Scientist: The binder covers a patch of helices and an adjoining loop and strand on an ACT domain-containing protein from the Telluria group.

The target sequence is: MPIPAPPRYSGSMELHEKIFRLRVERDVATATMETVLAVLRRGGLGLHSLSMAPGRHGVDVHVRVQADAPEPLLLCRLRLCNIIGVLKIRELPSAPDRRT

The starting antibody Fv is: VH: EVQLVESGAEVKKPGASVKVSCKASGYTFTNYLIHWVRQAPGQRLEWMGWILPNGGIIKYSQKFQDRVTITRDTSASTAYMELSSLRSEDTAIYYCARNDDYAYYGGAYLVNWALHYWGQGTLVTVSS VL: QSALTQPASVSGSPGQSITISCTGTSSDEDYLNFVSWFQQHPGKAPKLMLYDVSKRPSGVSSRFSGSKSGNTASLTISGLQAEDEADYYCSSKAAGNTMVFGGGTKLTVL

Predicted starting complex, target first:
């Protein structure tokens, strides 16, 4: 199943996008990430990309999420904050991905 | 209906330990956090820790982590809080409480901080 | 970063509105999105009045409302009644998926 390419902003319909950086607790990382994906799926959100790498204080996760409106993205942030193994969440500036 | 029923009042001497039980009913015990919160007479509420019975995942308050042990028995739908090396300052009512439901996701790992259900409280008195 | 400050007491007359504040540090701003408010009458367990800043559980009067601005959450009780006289506590999520309570506010109805 191919990973969908990120929607490009073209001007006719609004594309709303956020990039979340999560710090995930190592000992429960698998169950934590299952819950992250469940939040995205149940919220009807588009998953543009997901990357994970070991960090100094846990597992560093970047997830780029897309929606047709801003409200699902706001709710998404609040739900991600409440996942047991998500120790910290930060929203990063997002920009159109024209070169990838 | 969701119910949390705690064990009876205890009188202890300094240096002893106490173990308070919290028997849950009316819901699937393993799917929700059980929090422990205490309140000394005339004092504020203090959060002590929580347990997720599925998997036995625990978080403790930094204040209590050296003296508190939270456990559960899933076959009895019961959570326990044991506080050791008791002092007179530990005289308090000890509550168990359950978070509200995020049933939309069905996920034990998606918590909320809304303590909707409370036990009746267990008075522990520590006196010499 | 895990202390919540409430006024020690507040008072109002029947029918008035009153507001109780719950202030965290500047680093607590995101955690205050998960503020809960509890009412506690003497000798009773706390009762949840609000969660997630402004959501009311089933059975809680719409006279109880909540808001947040920056590092301060607020509980507002409109149409004050005698039975509203109680202690009120805020709580919030804290670092590492832990929890903290405010020091409590005694509400007196005059």
């Amino acid at each position: 199943m191919p990973i969908p390419a990120p929607p490009r902003y073209s001007g006719s319909m609004e594309l709303h996008e956020k990039i979340f950086r999560l710090r995930v607790e190592r000992d429960v990382a698998t169950a934590t990430m299952e819950t992250v994906l469940a939040v995205l799926r149940r919220g009807g959100l588009g998953l543009h990309s997901l990357s994970m790498a070991p960090g100094r204080h846990g597992v560093d996760v970047h997830v780029r999420v897309q929606a047709d409106a801003p409200e699902p993205l706001l709710l998404c942030r609040l739900r991600l904050c409440n996942i047991i193994g998500v120790l910290k969440i930060r929203e990063l500036p997002s920009a159109p991905d024209r070169r990838t | 209906e969701v119910q949390l029923v705690e064990s009876g009042a205890e009188v202890k001497k300094p240096g002893a330990s106490v173990k308070v039980s919290c028997k849950a009913s009316g819901y699937t015990f393993t799917n929700y956090l059980i929090h422990w919160v205490r309140q000394a007479p005339g004092q504020r509420l203090e959060w002590m820790g929580w347990i997720l019975p599925n998997g036995g995942i625990i978080k403790y308050s930094q204040k209590f982590q050296d003296r508190v042990t939270i456990t559960r028995d899933t076959s009895a739908s019961t959570a326990y809080m044991e506080l050791s090396s008791l002092r007179s300052e530990d005289t308090a009512i000890y509550y168990c409480a359950r978070n509200d439901d995020y049933a939309y996701y069905g996920g034990a790992y998606l918590v909320n901080w809304a303590l909707h259900y409370w036990g009746q409280g267990t008075l522990v008195t520590v006196s010499s | 970063q895990s202390a919540l400050t409430q006024p020690a007491s507040v008072s109002g007359s029947p029918g008035q509105s009153i507001t109780i504040s719950c202030t965290g540090t500047s680093s607590d701003e995101d955690y205050l999105n998960f503020v809960s408010w509890f009412q506690q009458h003497p000798g009773k367990a706390p009762k949840l009045m609000l969660y997630d800043v402004s959501k009311r559980p089933s059975g809680v009067s719409s006279r109880f409302s909540g808001s947040k601005s920056g590092n301060t959450a607020s509980l507002t009780i409109s149409g004050l009644q005698a039975e509203d006289e109680a202690d009120y506590y805020c709580s919030s999520k804290a670092a590492g998926n832990t929890m903290v309570f405010g020091g409590g506010t005694k509400l007196t109805v005059l």

Colleague: Every structure and binding effect here is inferred by computation rather than observed. H: and L: mark the binder's heavy and light chains, numbered sequentially along each, and target residues have no prefix. Each trial modifies the parent, the best design so far.

Scientist: L:Asn97, in CDR-L3, hydrogen-bonds to the backbone of Ile84 in the target loop. Is L:Asn97Trp predicted to strengthen or weaken binding?

Colleague: It is predicted to weaken it greatly. No reliable pose emerges, so new contacts are unknown. A bulky indole probably cannot fit where the small amide meets the backbone.

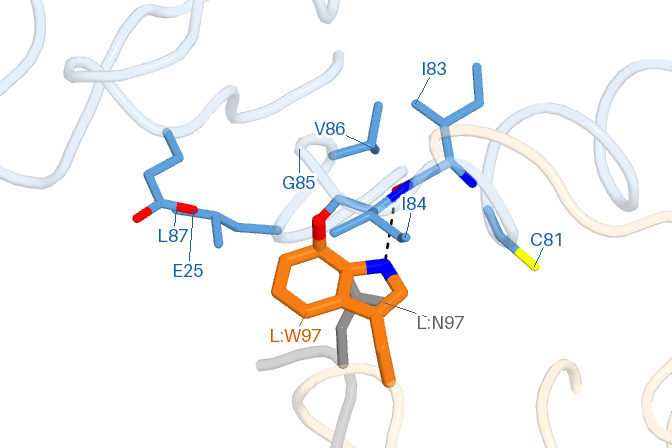
L:Asn97Trp near target Ile83, Ile84 and Val86, with the old side chain gray, the new one orange and target residues blue. The close-ups each come from a single predicted structure, whose polar contacts are dashed; some don't hold up in repeat predictions, and the text doesn't count them.

Scientist: H:Tyr105 lies against Ala38, Val39, Arg42 and Arg79, hydrogen-bonding to the last, while H:Leu110 touches Arg79, Asn82 and Ile83. Both are in CDR-H3. How do you classify H:Tyr105Ser with H:Leu110Tyr and L:Asn97Tyr?

Colleague: Affinity-reducing, in the prediction, again without a dependable pose. Three contacting side chains change size at once, so none can take the blame alone.

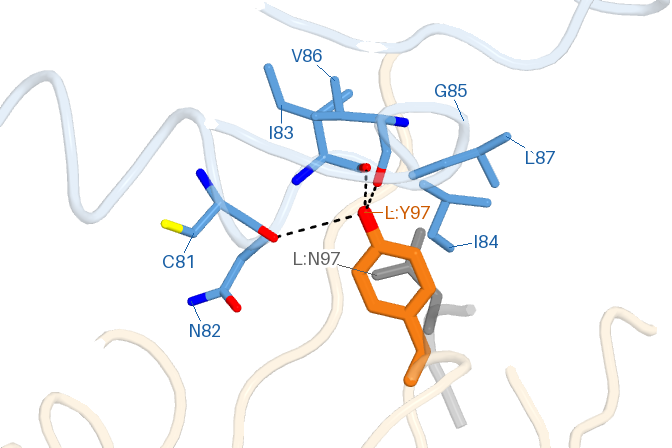
L:Asn97Tyr beside the target stretch from Cys81 to Leu87.

Scientist: In CDR-H3, H:Tyr102 grazes Asn82 and H:Trp113 hydrogen-bonds to it. Will H:Tyr102Ser with H:Trp113Tyr let the binder engage more strongly?

Colleague: Yes, predicted binding is stronger, and this becomes the parent. H:Ser102 makes no lasting contact and H:Tyr113 only brushes Asn82, so these contacts don't explain the gain. Smaller side chains may let the loop settle differently.

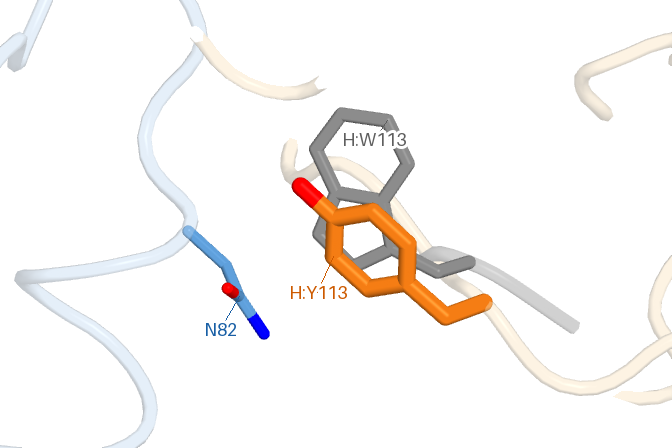
H:Trp113Tyr beside target Asn82.

Scientist: H:Tyr109 now lightly touches Thr35, Ile83 and Ile84. In CDR-L1, L:Glu29 has no stable contact and L:Asp30 forms a salt bridge with Arg77. H:Tyr109Phe, L:Glu29Tyr and L:Asp30Gln: good idea or bad?

Colleague: Bad idea; predicted binding drops sharply, and the pose is uncertain. Neutral glutamine cannot keep the salt bridge, which may matter, but the other replacements could contribute too.

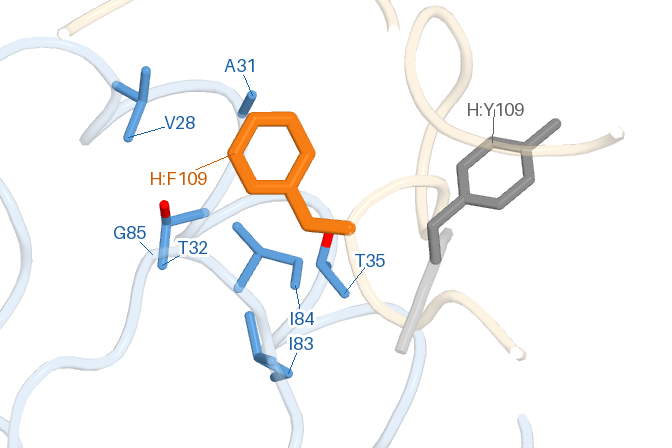
H:Tyr109Phe near target Thr35, Ile83 and Ile84.

Scientist: H:Tyr113 just reaches Asn82. What is your verdict on H:Tyr113Lys: a help, a hindrance or neither?

Colleague: A large predicted hindrance. Lysine still brushes Asn82, and L:Asn97 gains packing against Ile84. However, H:Ile57 loses its contact with Ile84, H:Leu110 its contact with Arg79, and L:Lys93 its hydrogen bond to Asn82. An aromatic ring here probably supports the surrounding interface in a way a flexible, charged chain cannot.

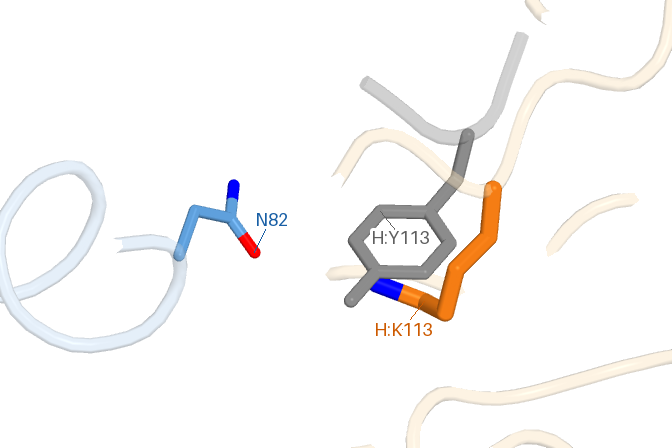
H:Tyr113Lys beside target Asn82.

Scientist: H:Leu33, in CDR-H1, has no consistent target contact. Does H:Leu33Phe strengthen or weaken binding?

Colleague: It is predicted to strengthen it, and it is carried forward. The phenylalanine rests against Ile84. Its larger ring likely spans a gap that leucine leaves, helping to shield that hydrophobic target side chain from water.

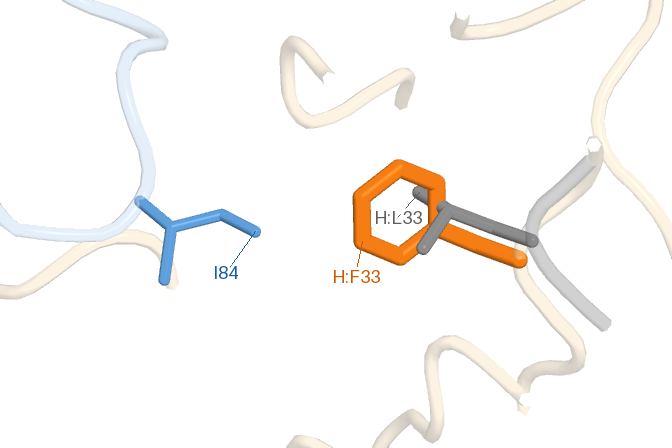
H:Leu33Phe beside target Ile84.

Scientist: H:Ile57, in CDR-H2, sits against Ile84, which H:Tyr109 grazes. L:Phe34, in CDR-L1, covers Leu78, Cys81 and Asn82. Classify H:Ile57Pro with H:Tyr109Glu and L:Phe34Tyr.

Colleague: Strongly affinity-reducing, as computed. Proline keeps the Ile84 contact, and glutamate skims Thr35, Asn82, Ile83 and Ile84. L:Tyr34 hydrogen-bonds to Asn82 and the Leu78 backbone but stops packing against Cys81, while H:Ala108 loses Thr35. A charge beside two isoleucines may be costly, though this trial doesn't isolate it.

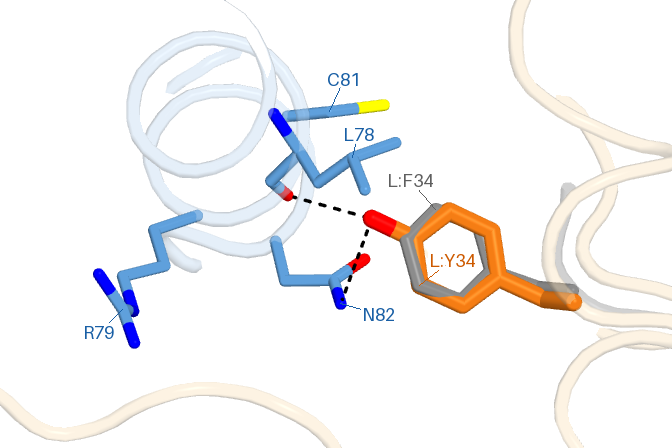
L:Phe34Tyr near target Leu78, Arg79, Cys81 and Asn82.

Scientist: In the parent, H:Ala108 of CDR-H3 touches Thr35 on a target helix. Will H:Ala108Tyr make the binder engage more strongly?

Colleague: No, about as strongly by prediction, so the parent stays. Tyrosine reaches Glu34, Thr35 and Ala38, but covering more surface doesn't automatically improve a design.

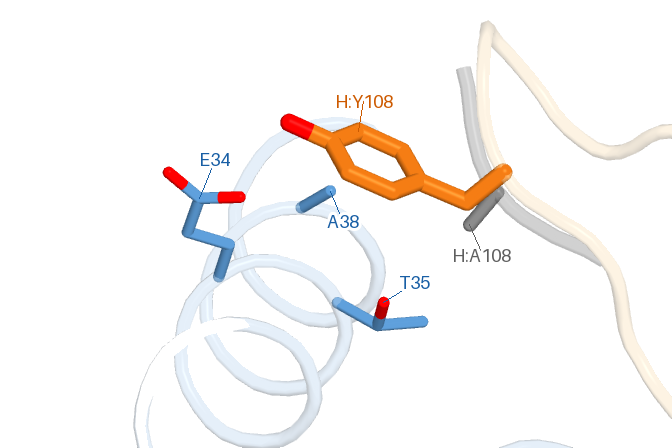
H:Ala108Tyr beside target Glu34, Thr35 and Ala38.

Scientist: H:Tyr105 contacts Val39, Arg42 and Arg79, and H:Asn112 has no steady partner. L:Asn97 now hydrogen-bonds to the backbones of Ile83, Ile84 and Val86. Is H:Tyr105Ser with H:Asn112Asp and L:Asn97Ser a good idea or a bad one?

Colleague: A bad one; modelled binding drops. H:Ser105 only grazes Arg42, H:Asp112 finds no partner, and L:Ser97 just brushes Ile83 and Val86. Both serines are probably too short to keep the old interactions, though their effects can't be separated here.

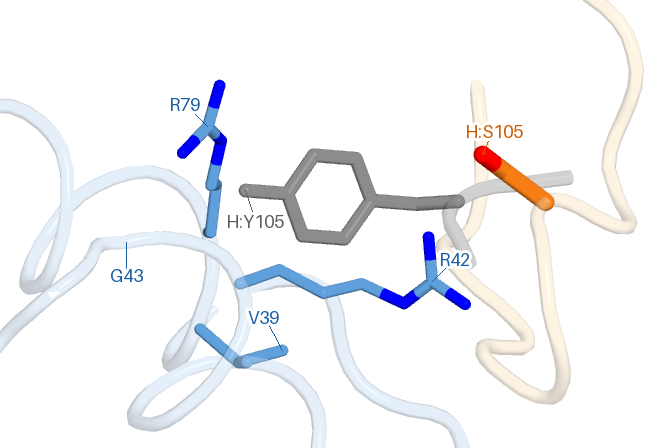
H:Tyr105Ser near target Val39, Arg42 and Arg79.

Scientist: H:Tyr105 and H:Ala108 keep those helix contacts in the parent, and L:Ala95, in CDR-L3, has no firm contact. What is your verdict on H:Tyr105His, H:Ala108Tyr and L:Ala95Glu together?

Colleague: A predicted help, and all three enter the parent. H:His105 only skims Arg42, while H:Tyr108 spreads over Thr35, Ala38, Val39 and Arg42. L:Glu95 forms a salt bridge with Arg23, and L:Asn97 gains a hydrogen bond to the Gly85 backbone. Since H:Ala108Tyr alone is neutral, the gain seems to need at least one other replacement. Histidine may free room for the tyrosine, the new charge pair may help, or both.

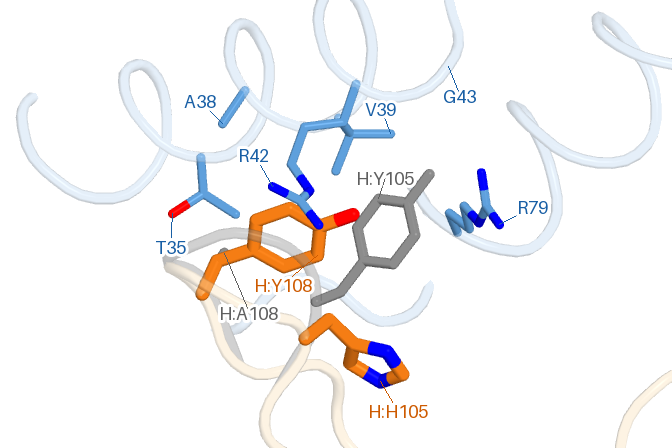
H:Ala108Tyr and H:Tyr105His near target Thr35, Ala38, Val39 and Arg42.

Scientist: L:Asn97 now bonds to the backbones of Ile83, Gly85 and Val86, while nearby L:Met99 has no lasting contact. Does L:Asn97Ser with L:Met99Val strengthen or weaken binding?

Colleague: The pair is predicted to weaken it. Serine only brushes Ile83 and Val86, and valine stays off the target. The lost hydrogen bonds are the likeliest cause, consistent with every trial that replaces this asparagine, although an indirect effect of valine remains possible.

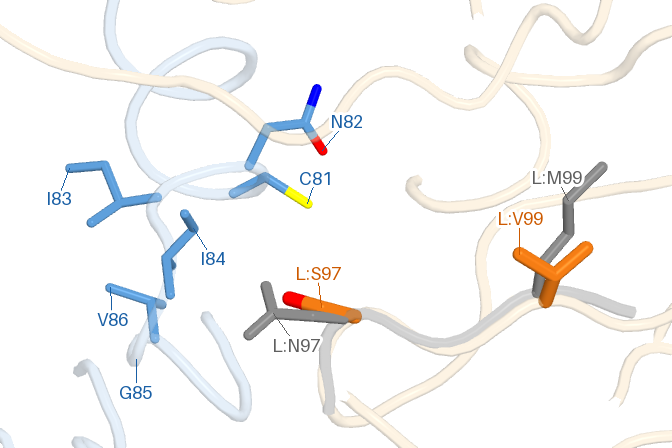
L:Asn97Ser and L:Met99Val with the target stretch from Cys81 to Val86.

Scientist: The backbone of H:Gly106, in CDR-H3, hydrogen-bonds to Arg42, and L:Phe34 still covers Leu78, Cys81 and Asn82. Classify H:Gly106Ala with L:Phe34Tyr.

Colleague: Affinity-reducing, as modelled. Alanine loses the bond and merely grazes Arg42. Tyrosine keeps the ring's contacts and adds hydrogen bonds to Asn82 and the Leu78 backbone. Glycine may allow a loop shape that alanine resists, or burying the hydroxyl may cost more than its bonds repay.

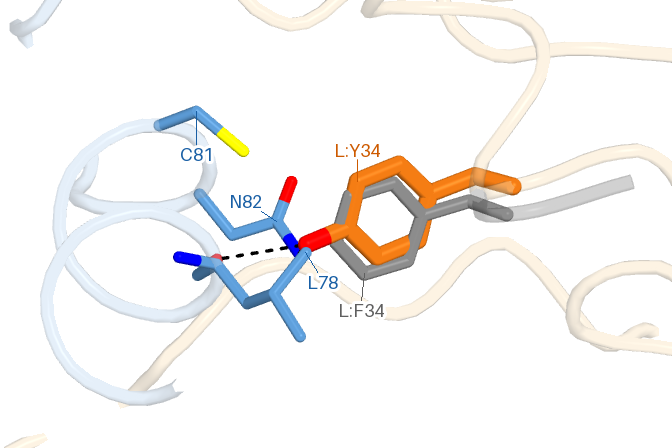
L:Phe34Tyr beside target Leu78, Cys81 and Asn82.

Scientist: L:Glu29 has no regular target partner. Will L:Glu29Val let the binder engage more strongly?

Colleague: No, predicted binding is about the same, and the parent stays. Valine makes no stable contact either. H:Val111 picks up packing against Ile84, without evident benefit.

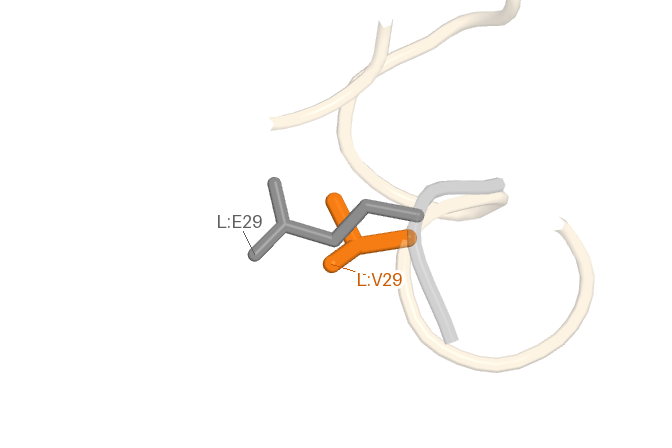
L:Glu29Val, with no target residue close enough to draw.

Scientist: H:Asn99, at the start of CDR-H3, makes no persistent contact. H:Asn99Pro: good idea or bad?

Colleague: Neither, really. Computed binding holds steady, and the replacement isn't kept. Proline also stays off the target, and the loop's base apparently tolerates its rigidity.

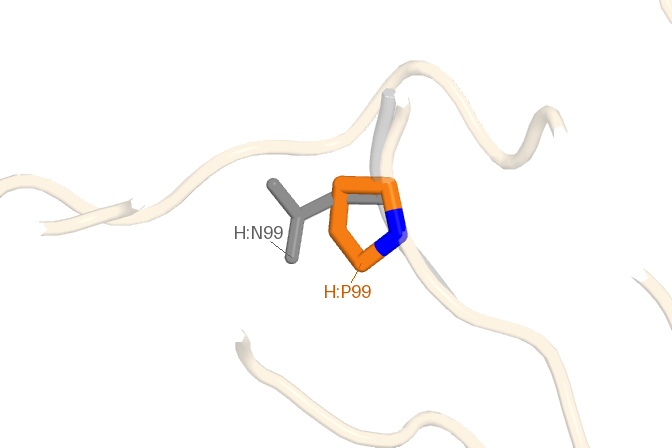
H:Asn99Pro, with no target residue near enough to show.

Scientist: L:Phe34 lies over Leu78, Cys81 and Asn82. Is L:Phe34Met a help, a hindrance or neither?

Colleague: A hindrance to predicted binding. Methionine keeps Cys81 and Asn82 but loses Leu78, as does neighbouring L:Asn33. Hydrophobicity alone seems insufficient, and the broad, rigid ring probably spans this helix better than a flexible chain.

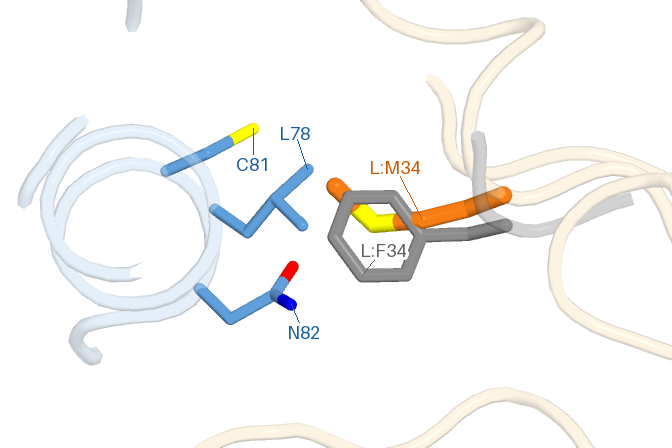
L:Phe34Met beside target Leu78, Cys81 and Asn82.

Scientist: H:Ile34, in CDR-H1, lacks a steady contact, while H:Tyr108 covers Thr35, Ala38, Val39 and Arg42. Does H:Ile34Met with H:Tyr108Phe strengthen or weaken binding?

Colleague: Neither; predicted binding stays about the same, and the parent is retained. Methionine remains off the target, and phenylalanine covers the same residues as tyrosine. That suggests the ring matters more than its hydroxyl.

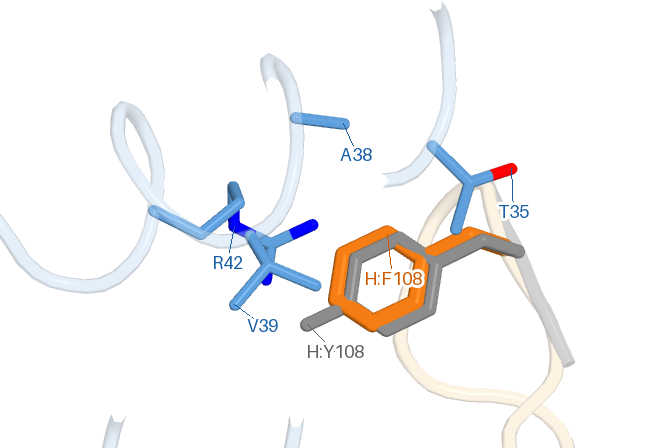
H:Tyr108Phe beside target Thr35, Ala38, Val39 and Arg42.

Scientist: L:Lys55, in CDR-L2, has no consistent target contact. How do you classify L:Lys55Thr?

Colleague: Neutral in the prediction, and not carried forward. Threonine finds no partner either, so the position is probably too distant to matter much.

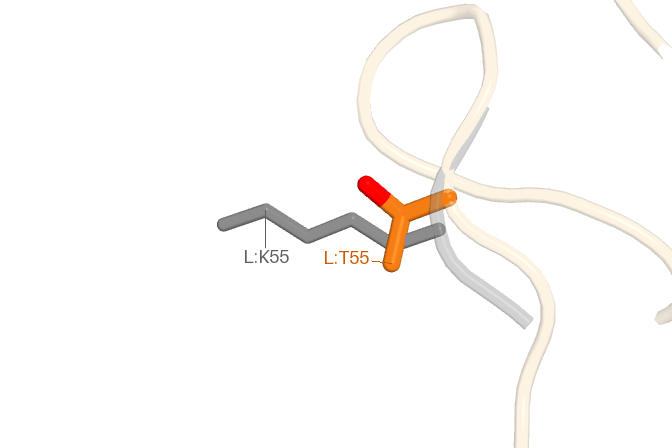
L:Lys55Thr, with no target residue within drawing range.

Scientist: Which design is best overall?

Colleague: The one carrying H:Leu33Phe, H:Tyr102Ser, H:Tyr105His, H:Ala108Tyr, H:Trp113Tyr and L:Ala95Glu. It is predicted to bind far better than the start, with a confidently modelled interface.

Its sequence is: VH: EVQLVESGAEVKKPGASVKVSCKASGYTFTNYFIHWVRQAPGQRLEWMGWILPNGGIIKYSQKFQDRVTITRDTSASTAYMELSSLRSEDTAIYYCARNDDSAYHGGYYLVNYALHYWGQGTLVTVSS VL: QSALTQPASVSGSPGQSITISCTGTSSDEDYLNFVSWFQQHPGKAPKLMLYDVSKRPSGVSSRFSGSKSGNTASLTISGLQAEDEADYYCSSKAEGNTMVFGGGTKLTVL

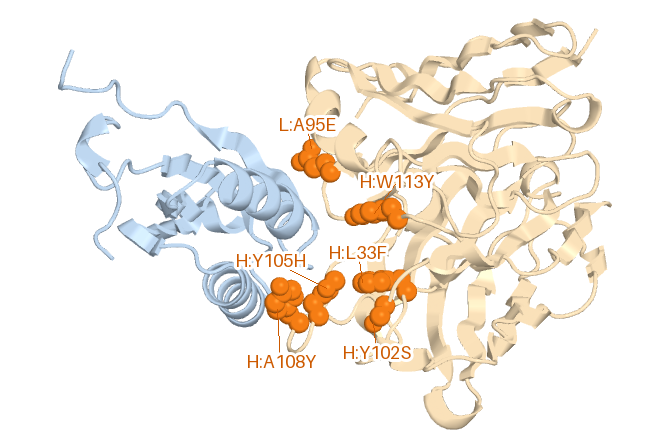
The whole final complex, with the target pale blue, the binder pale orange and side chains that differ from the start as orange spheres.

Scientist: What does this target want from a binder?

Colleague: At the target loop, the predictions favor hydrophobic side chains around Ile84, supplied by H:Phe33, H:Trp50 and H:Ile57, and a small amide, L:Asn97, bonding to the backbone.

On the helices they favor rings: tyrosine or phenylalanine at H:108 over Thr35, Ala38, Val39 and Arg42, and L:Phe34 over Leu78, Cys81 and Asn82. H:Leu110 adds packing against Arg79, Asn82 and Ile83, while L:Lys93 hydrogen-bonds to Cys81 and Asn82.

Opposite charges pair H:Lys59 with Glu25 and L:Glu95 with Arg23. The binder's backbone also contributes, bonding H:Gly106 to Arg42, H:Val111 to Asn82 and L:Gly96 to Leu87.

The predictions argue most directly against tryptophan at L:97, lysine at H:113 and methionine at L:34. Combined replacements also cast doubt on serine at H:105 or L:97, alanine at H:106, glutamate at H:109 and tyrosine at L:34 or L:97. Extra contacts don't ensure better predicted binding, especially when existing ones are lost.